Fitting a nanobody to a Crp/Fnr family transcriptional regulator

This site on a Crp/Fnr family transcriptional regulator from Sphingobacteriaceae poses two chemical problems at once. Its helices present a largely hydrophobic surface, while a neighbouring loop mixes phenylalanines with glutamates and lysines. A binder must cover the nonpolar groups while accommodating the charges beside them. All structures and binding effects here are model predictions, and experiments might show something different.

The target sequence is: MPLSNKYIVAIQHKILEIYPGEVLDYYLLENNTPVISQNSLLSFLGVYTGGSEKVFFPEEKKMISFQTDSGTIEVGIPAEMLPLICVGFADFGISNMHYKGISENAFRLLISLSLSGLSSLIDETKAEE

The starting binder, a 126-residue nanobody, is: EVQLVESGGGLVQPGGSLRLSCAASGRTFELYTMAWFRQAPGQEREFVAGISSSGDDTLYADSVRGRFTNSRDNSKNTLYLQMNSLRAEDTAVYYCAAKFFLLKGSVRGEEGYHYWGQGTLVTVSS

Predicted structure:
């Protein structure tokens, strides 16, 4: 982590297409931490934030404020947490009928991640031959 | 699904101490911002203490700051409230509440919390 910088900087930006037209913004930070944009994840899941953006715990260890390649400040979530986050949102939507669509989108994301993981494992096996 | 169960309430004299526990079900406890709220008879439910999903940051109502300590143990799925120097005005039903850490919104507002326990009664009386 850069000690002298106000915000850690993204050194790579990719748009991950999960389903046709449905994307997540991926960033690689300068400390080699891969993150998913919080806003892109909430948008994918259909989470409405209502315009209140104040978060009392700005130093949540699971969330990283960083400077994007375009110079804006965004909040990222470590990409490795995405499956657990999907489980949490799926459980949240099941428990609250007003958020049923969020649960469905969380399951869709989890399925896509699982299929991508399986596909990568298959490709790795073929490369060894 | 998260289910929350409070315990540790009881009758205590002014100046005494109690420790409340909130046991949470489920495998995603570490993803939740947690809080304690309380409701005295005839009053609106009010914020007491909040704690980040990691447990590293805490926030207190002015009326309890310095007397109450909010903590959590994510390995045991448990939230704690240590209440010291108790006063008669601390008499209330105490509730634990959870909200998914990724959802934006105020930690102090009860409207941001989606899971609630049934409460545990604390009575401070001589």

Numbering is sequential along each chain and follows no antibody scheme. Each trial makes a mutation in the nanobody and compares it with the reference, the best design so far.

Trial 1 makes F100Y in CDR3, which is expected to reduce affinity. The binder's F100 lies against the target's helical residues I85, G88 and F89. With tyrosine, the complex cannot be modelled reliably, so the new contacts are unknown. The added hydroxyl may be hard to accommodate on this nonpolar surface.

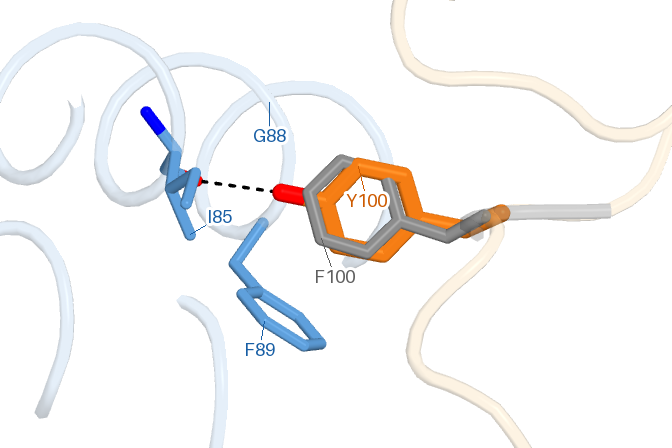
F100Y is shown with target residues I85, G88 and F89, with the old side chain gray, the new one orange and the target's residues blue. Dashes in these pictures mark polar contacts in a single prediction; some don't hold up in repeat predictions, and the text doesn't count them.

Trial 2 tests R108L in CDR3, and predicted affinity is essentially unchanged. Neither arginine nor leucine makes a lasting contact with the target, which probably explains why removing the charge matters so little. The starting design remains the reference.

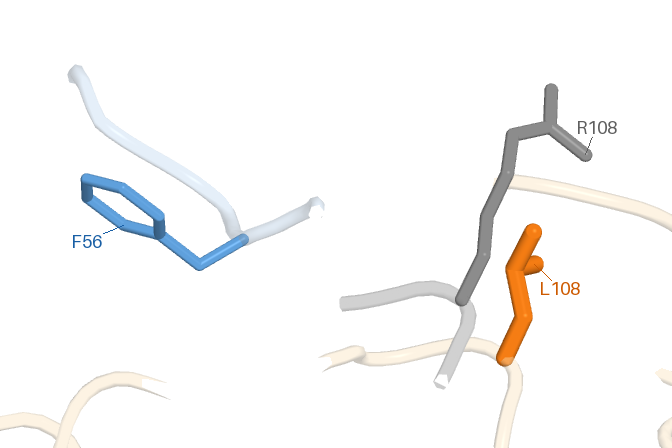
R108L is shown with target residue F56.

In trial 3, the CDR3 mutation V107I is expected neither to help nor to hurt. Valine touches the target's loop residues F56 and F57, whereas isoleucine touches only F57. The extra carbon finds no new partner, and the mutation is not kept.

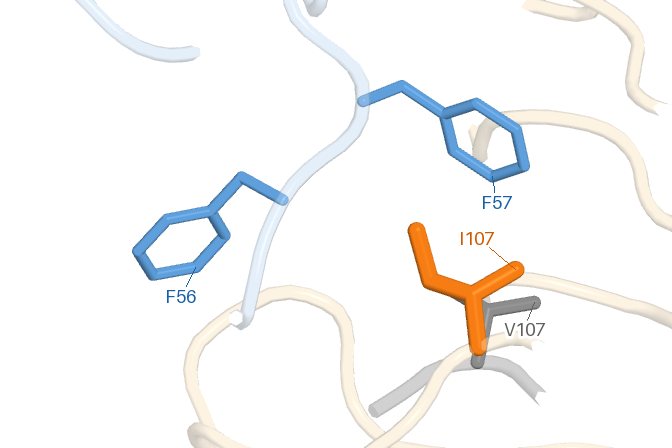
V107I is shown with target residues F56 and F57.

Trial 4 makes F100L, which is expected to enhance affinity. Leucine gives up phenylalanine's contacts with the target's I85 and G88, keeps F89 and reaches F92. Meanwhile, the binder's L31 picks up I85. A smaller, flexible hydrophobic side chain seems to fit against the two target rings better than another ring does. This design becomes the reference.

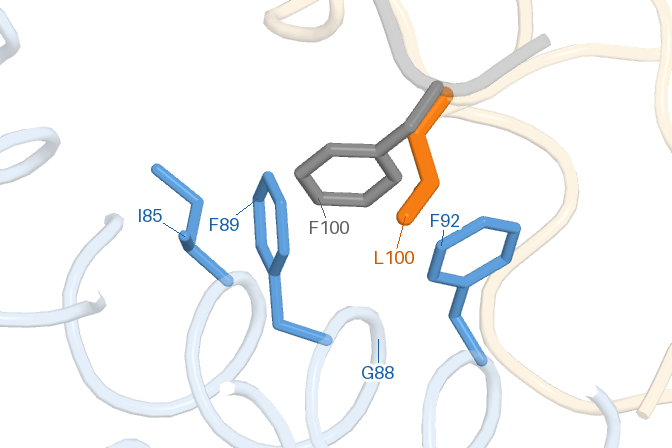
F100L is shown with target residues I85, G88, F89 and F92.

Trial 5 tries L100P, and this is expected to hurt binding. Proline touches the same target residues as leucine, F89 and F92, so its partners do not explain the result. It does restrict the backbone and remove an amide hydrogen, which may disturb CDR3. Consistent with that, the binder's F101 loses contact with target K62.

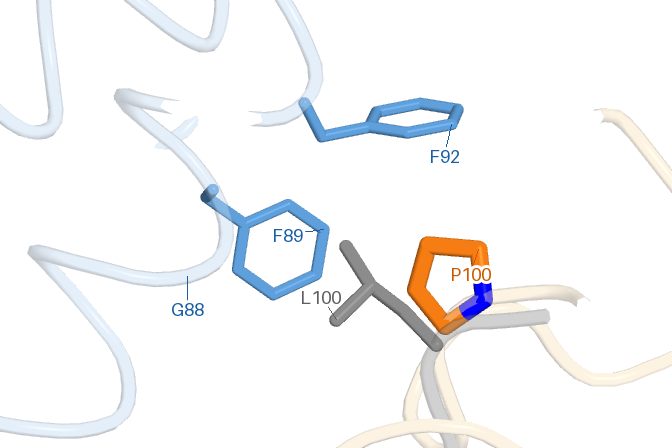
L100P is shown with target residues G88, F89 and F92.

Trial 6 introduces L102Q in CDR3, and a large loss of affinity is expected. In the reference, L102 sits among the target's Q38, L42, I77 and F89, a mostly nonpolar group. The glutamine variant yields no dependable model of the complex. A likely cause is the cost of burying an amide without enough hydrogen-bonding partners.

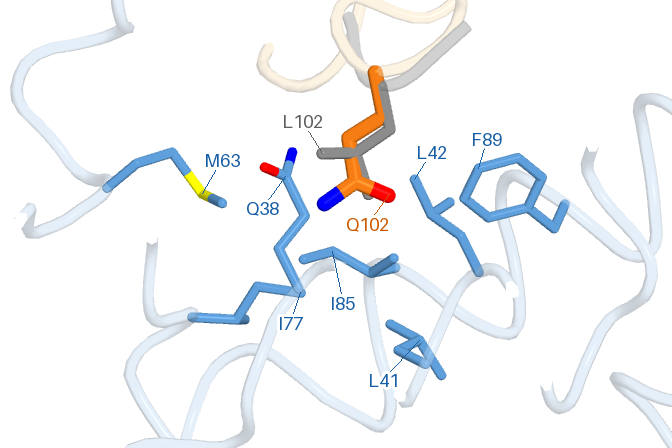
L102Q is shown with target residues Q38, L41, L42, M63, I77, I85 and F89.

In trial 7, D57S in CDR2 is expected to help. Aspartate rests against the target's P58, whereas serine forms a hydrogen bond to that residue's backbone. The mutation also removes a negative charge that, in the starting design, lies close to target E59. Both the new bond and reduced repulsion may contribute. The reference now carries F100L and D57S.

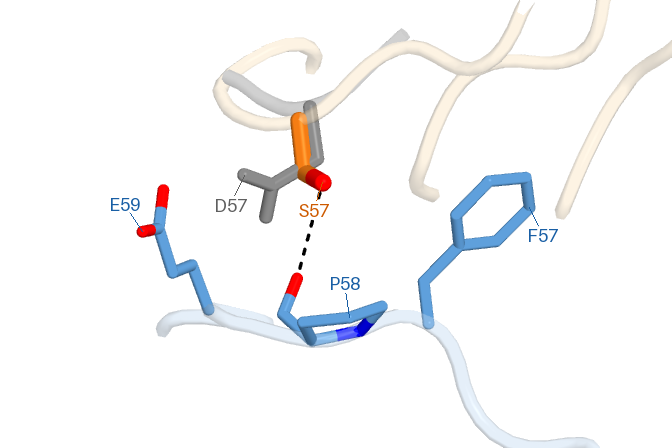
D57S is shown with target residues F57, P58 and E59.

Trial 8 makes T28S in CDR1, a change expected to reduce affinity. Threonine sits against the target's V87 and G88, while serine only grazes these and L84. Although the binder's R27 gains a salt bridge to target D91, that apparently does not make up for losing threonine's methyl group against the helix.

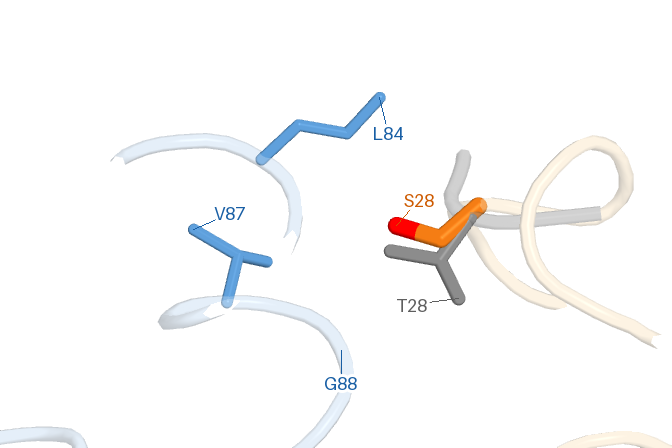
T28S is shown with target residues L84, V87 and G88.

Trial 9 tests S53Y in CDR2, which is expected to hurt badly. The binder's S53 hydrogen-bonds to the target's E60 and K62, and its backbone also bonds to E60. Tyrosine merely leans on E60. The binder's S52 and S54 form new bonds to E60, but its E30 loses a backbone hydrogen bond to K62 and its D56 loses a salt bridge to K61. The ring appears too bulky for this close polar network.

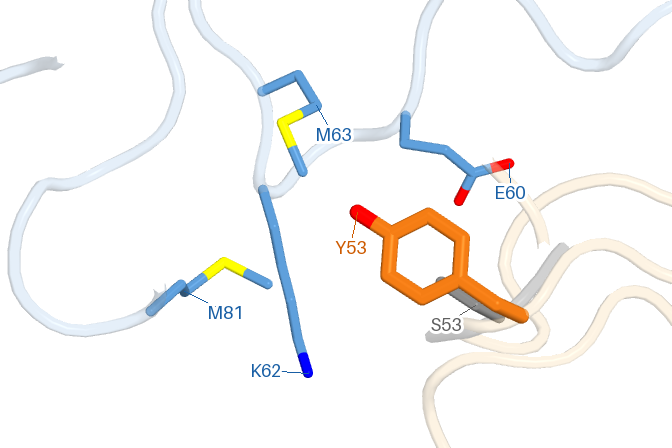
S53Y is shown with target residues E60, K62, M63 and M81.

With G50K in CDR2, trial 10 is expected to reduce affinity sharply. Glycine scarcely reaches the target's F57, while lysine makes a salt bridge to target E59. However, the binder's T33 and S52 both lose contact with F57. The long side chain probably crowds the space around that ring, costing more than the charge pair returns.

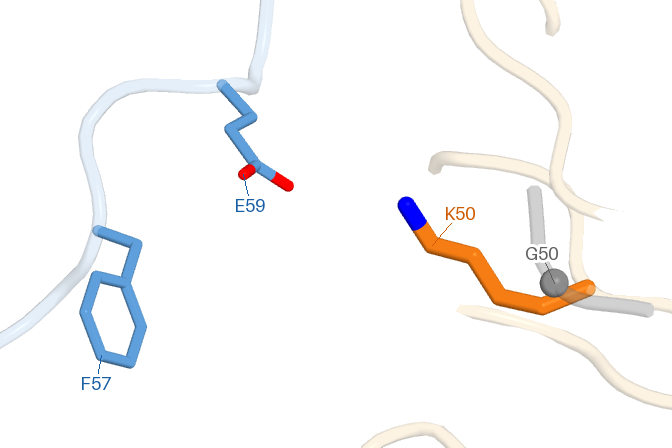
G50K is shown with target residues F57 and E59.

Trial 11 makes F101Y in CDR3, and the mutation is expected to enhance affinity. Phenylalanine contacts the target's E60, K62, M63 and I85. Tyrosine trades I85 for M81, keeps the others and adds a hydrogen bond to the backbone of K62. This ring lies where helix meets polar loop, so a hydroxyl can plausibly find a partner here, as it may not at position 100. F101Y joins F100L and D57S in the reference.

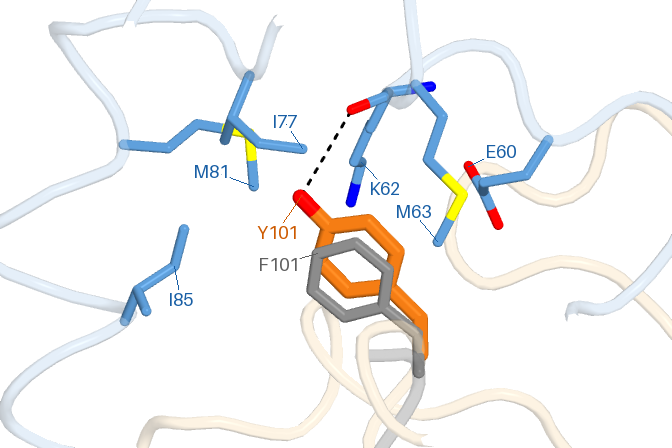
F101Y is shown with target residues E60, K62, M63, I77, M81 and I85.

Trial 12 tries L100T, which is expected to hurt severely. Leucine contacts the target's F89 and F92, but with threonine no trustworthy binding arrangement emerges. Threonine is shorter, polar and branched next to the backbone. Together with the phenylalanine, tyrosine and proline variants, it suggests that this position prefers a flexible nonpolar side chain of medium size.

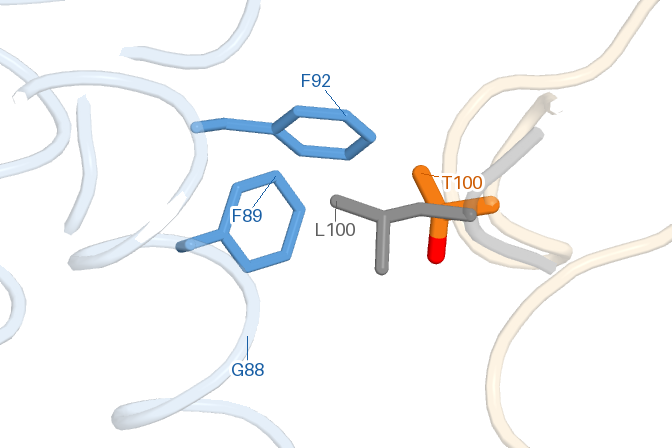
L100T is shown with target residues G88, F89 and F92.

In trial 13, L102A is expected to reduce affinity greatly. The reference leucine reaches the target's Q38, I77, I85 and F89, whereas alanine touches only L42. Farther away, the binder's D56 loses its salt bridge to target K61. Since alanine is nonpolar but small, and glutamine is larger but polar, this pocket seems to require both bulk and hydrophobicity.

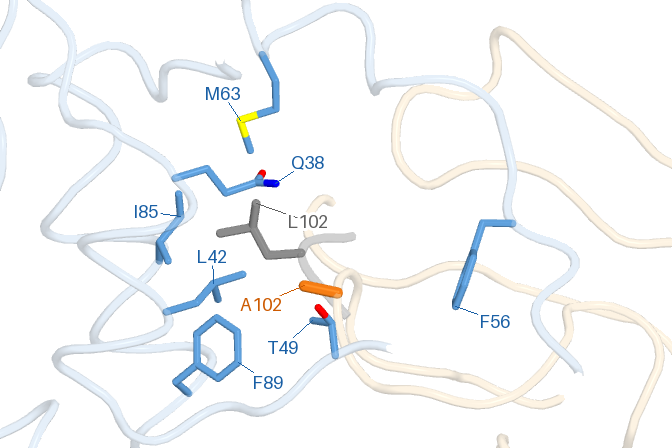
L102A is shown with target residues Q38, L42, T49, F56, M63, I85 and F89.

Trial 14 restores the original aspartate with S57D, and this is expected to hurt considerably. Serine bonds to the backbone of target P58 and touches E59, while aspartate does neither and rests on target F57. The binder's Y101 also loses its hydrogen bond to the K62 backbone. As in trial 7, a neutral hydroxyl appears to suit this spot better than a negative charge.

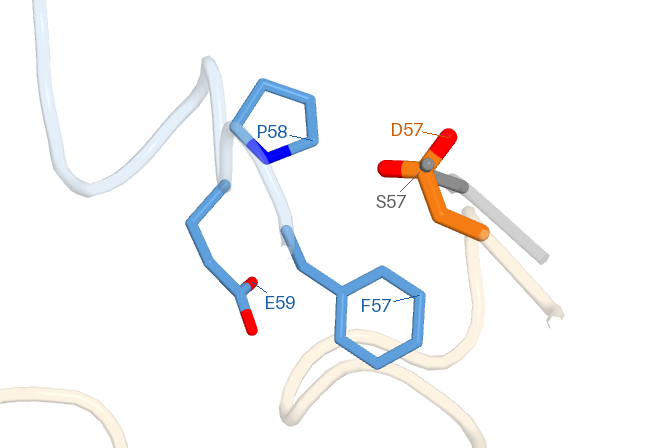
S57D is shown with target residues F57, P58 and E59.

Trial 15 repeats T28S, now in the presence of Y101, and the expected drop in affinity is large. Threonine's contact with the target's V87 and G88 again dwindles to a light touch, and the binder's R27 again pairs with target D91. The methyl group seems to matter in both backgrounds, although the contacts do not explain why the penalty is greater here.

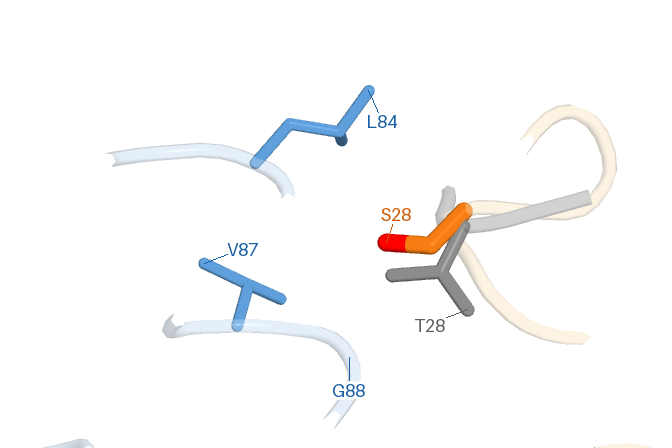
T28S is shown with target residues L84, V87 and G88.

The best design overall is the one from trial 11, carrying D57S, F100L and F101Y. Its interface is modelled with confidence, and it is predicted to bind far better than the starting nanobody.

Its sequence is: EVQLVESGGGLVQPGGSLRLSCAASGRTFELYTMAWFRQAPGQEREFVAGISSSGDSTLYADSVRGRFTNSRDNSKNTLYLQMNSLRAEDTAVYYCAAKLYLLKGSVRGEEGYHYWGQGTLVTVSS

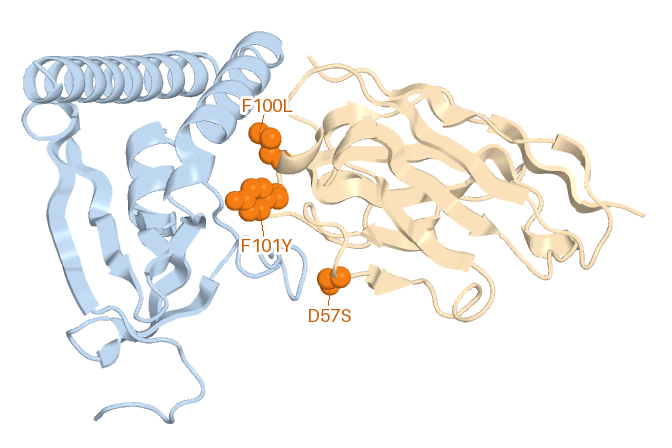
The whole final complex is shown with the target pale blue, the binder pale orange and the side chains that differ from the start as orange spheres.

On the target's helical surface, the predictions favor well-fitted nonpolar groups: leucine at binder position 100 against F89 and F92, leucine at 102 among Q38, I77, I85 and F89, and threonine at 28 against V87 and G88. They disfavor rings or threonine at 100, and polarity or lost bulk at 102. The binder's L103 also covers target F89 and F92, though it goes untested.

Along the target's charged loop, the predictions favor neutral hydrogen-bonding side chains: tyrosine at binder position 101 for the K62 backbone, serine at 53 for E60 and K62, and serine at 57 for the P58 backbone. They argue against an acid at 57 and against bulk at 53 or 50, even when it brings a salt bridge. The conservative change at 107 and the change at the noncontacting 108 offer no predicted gain.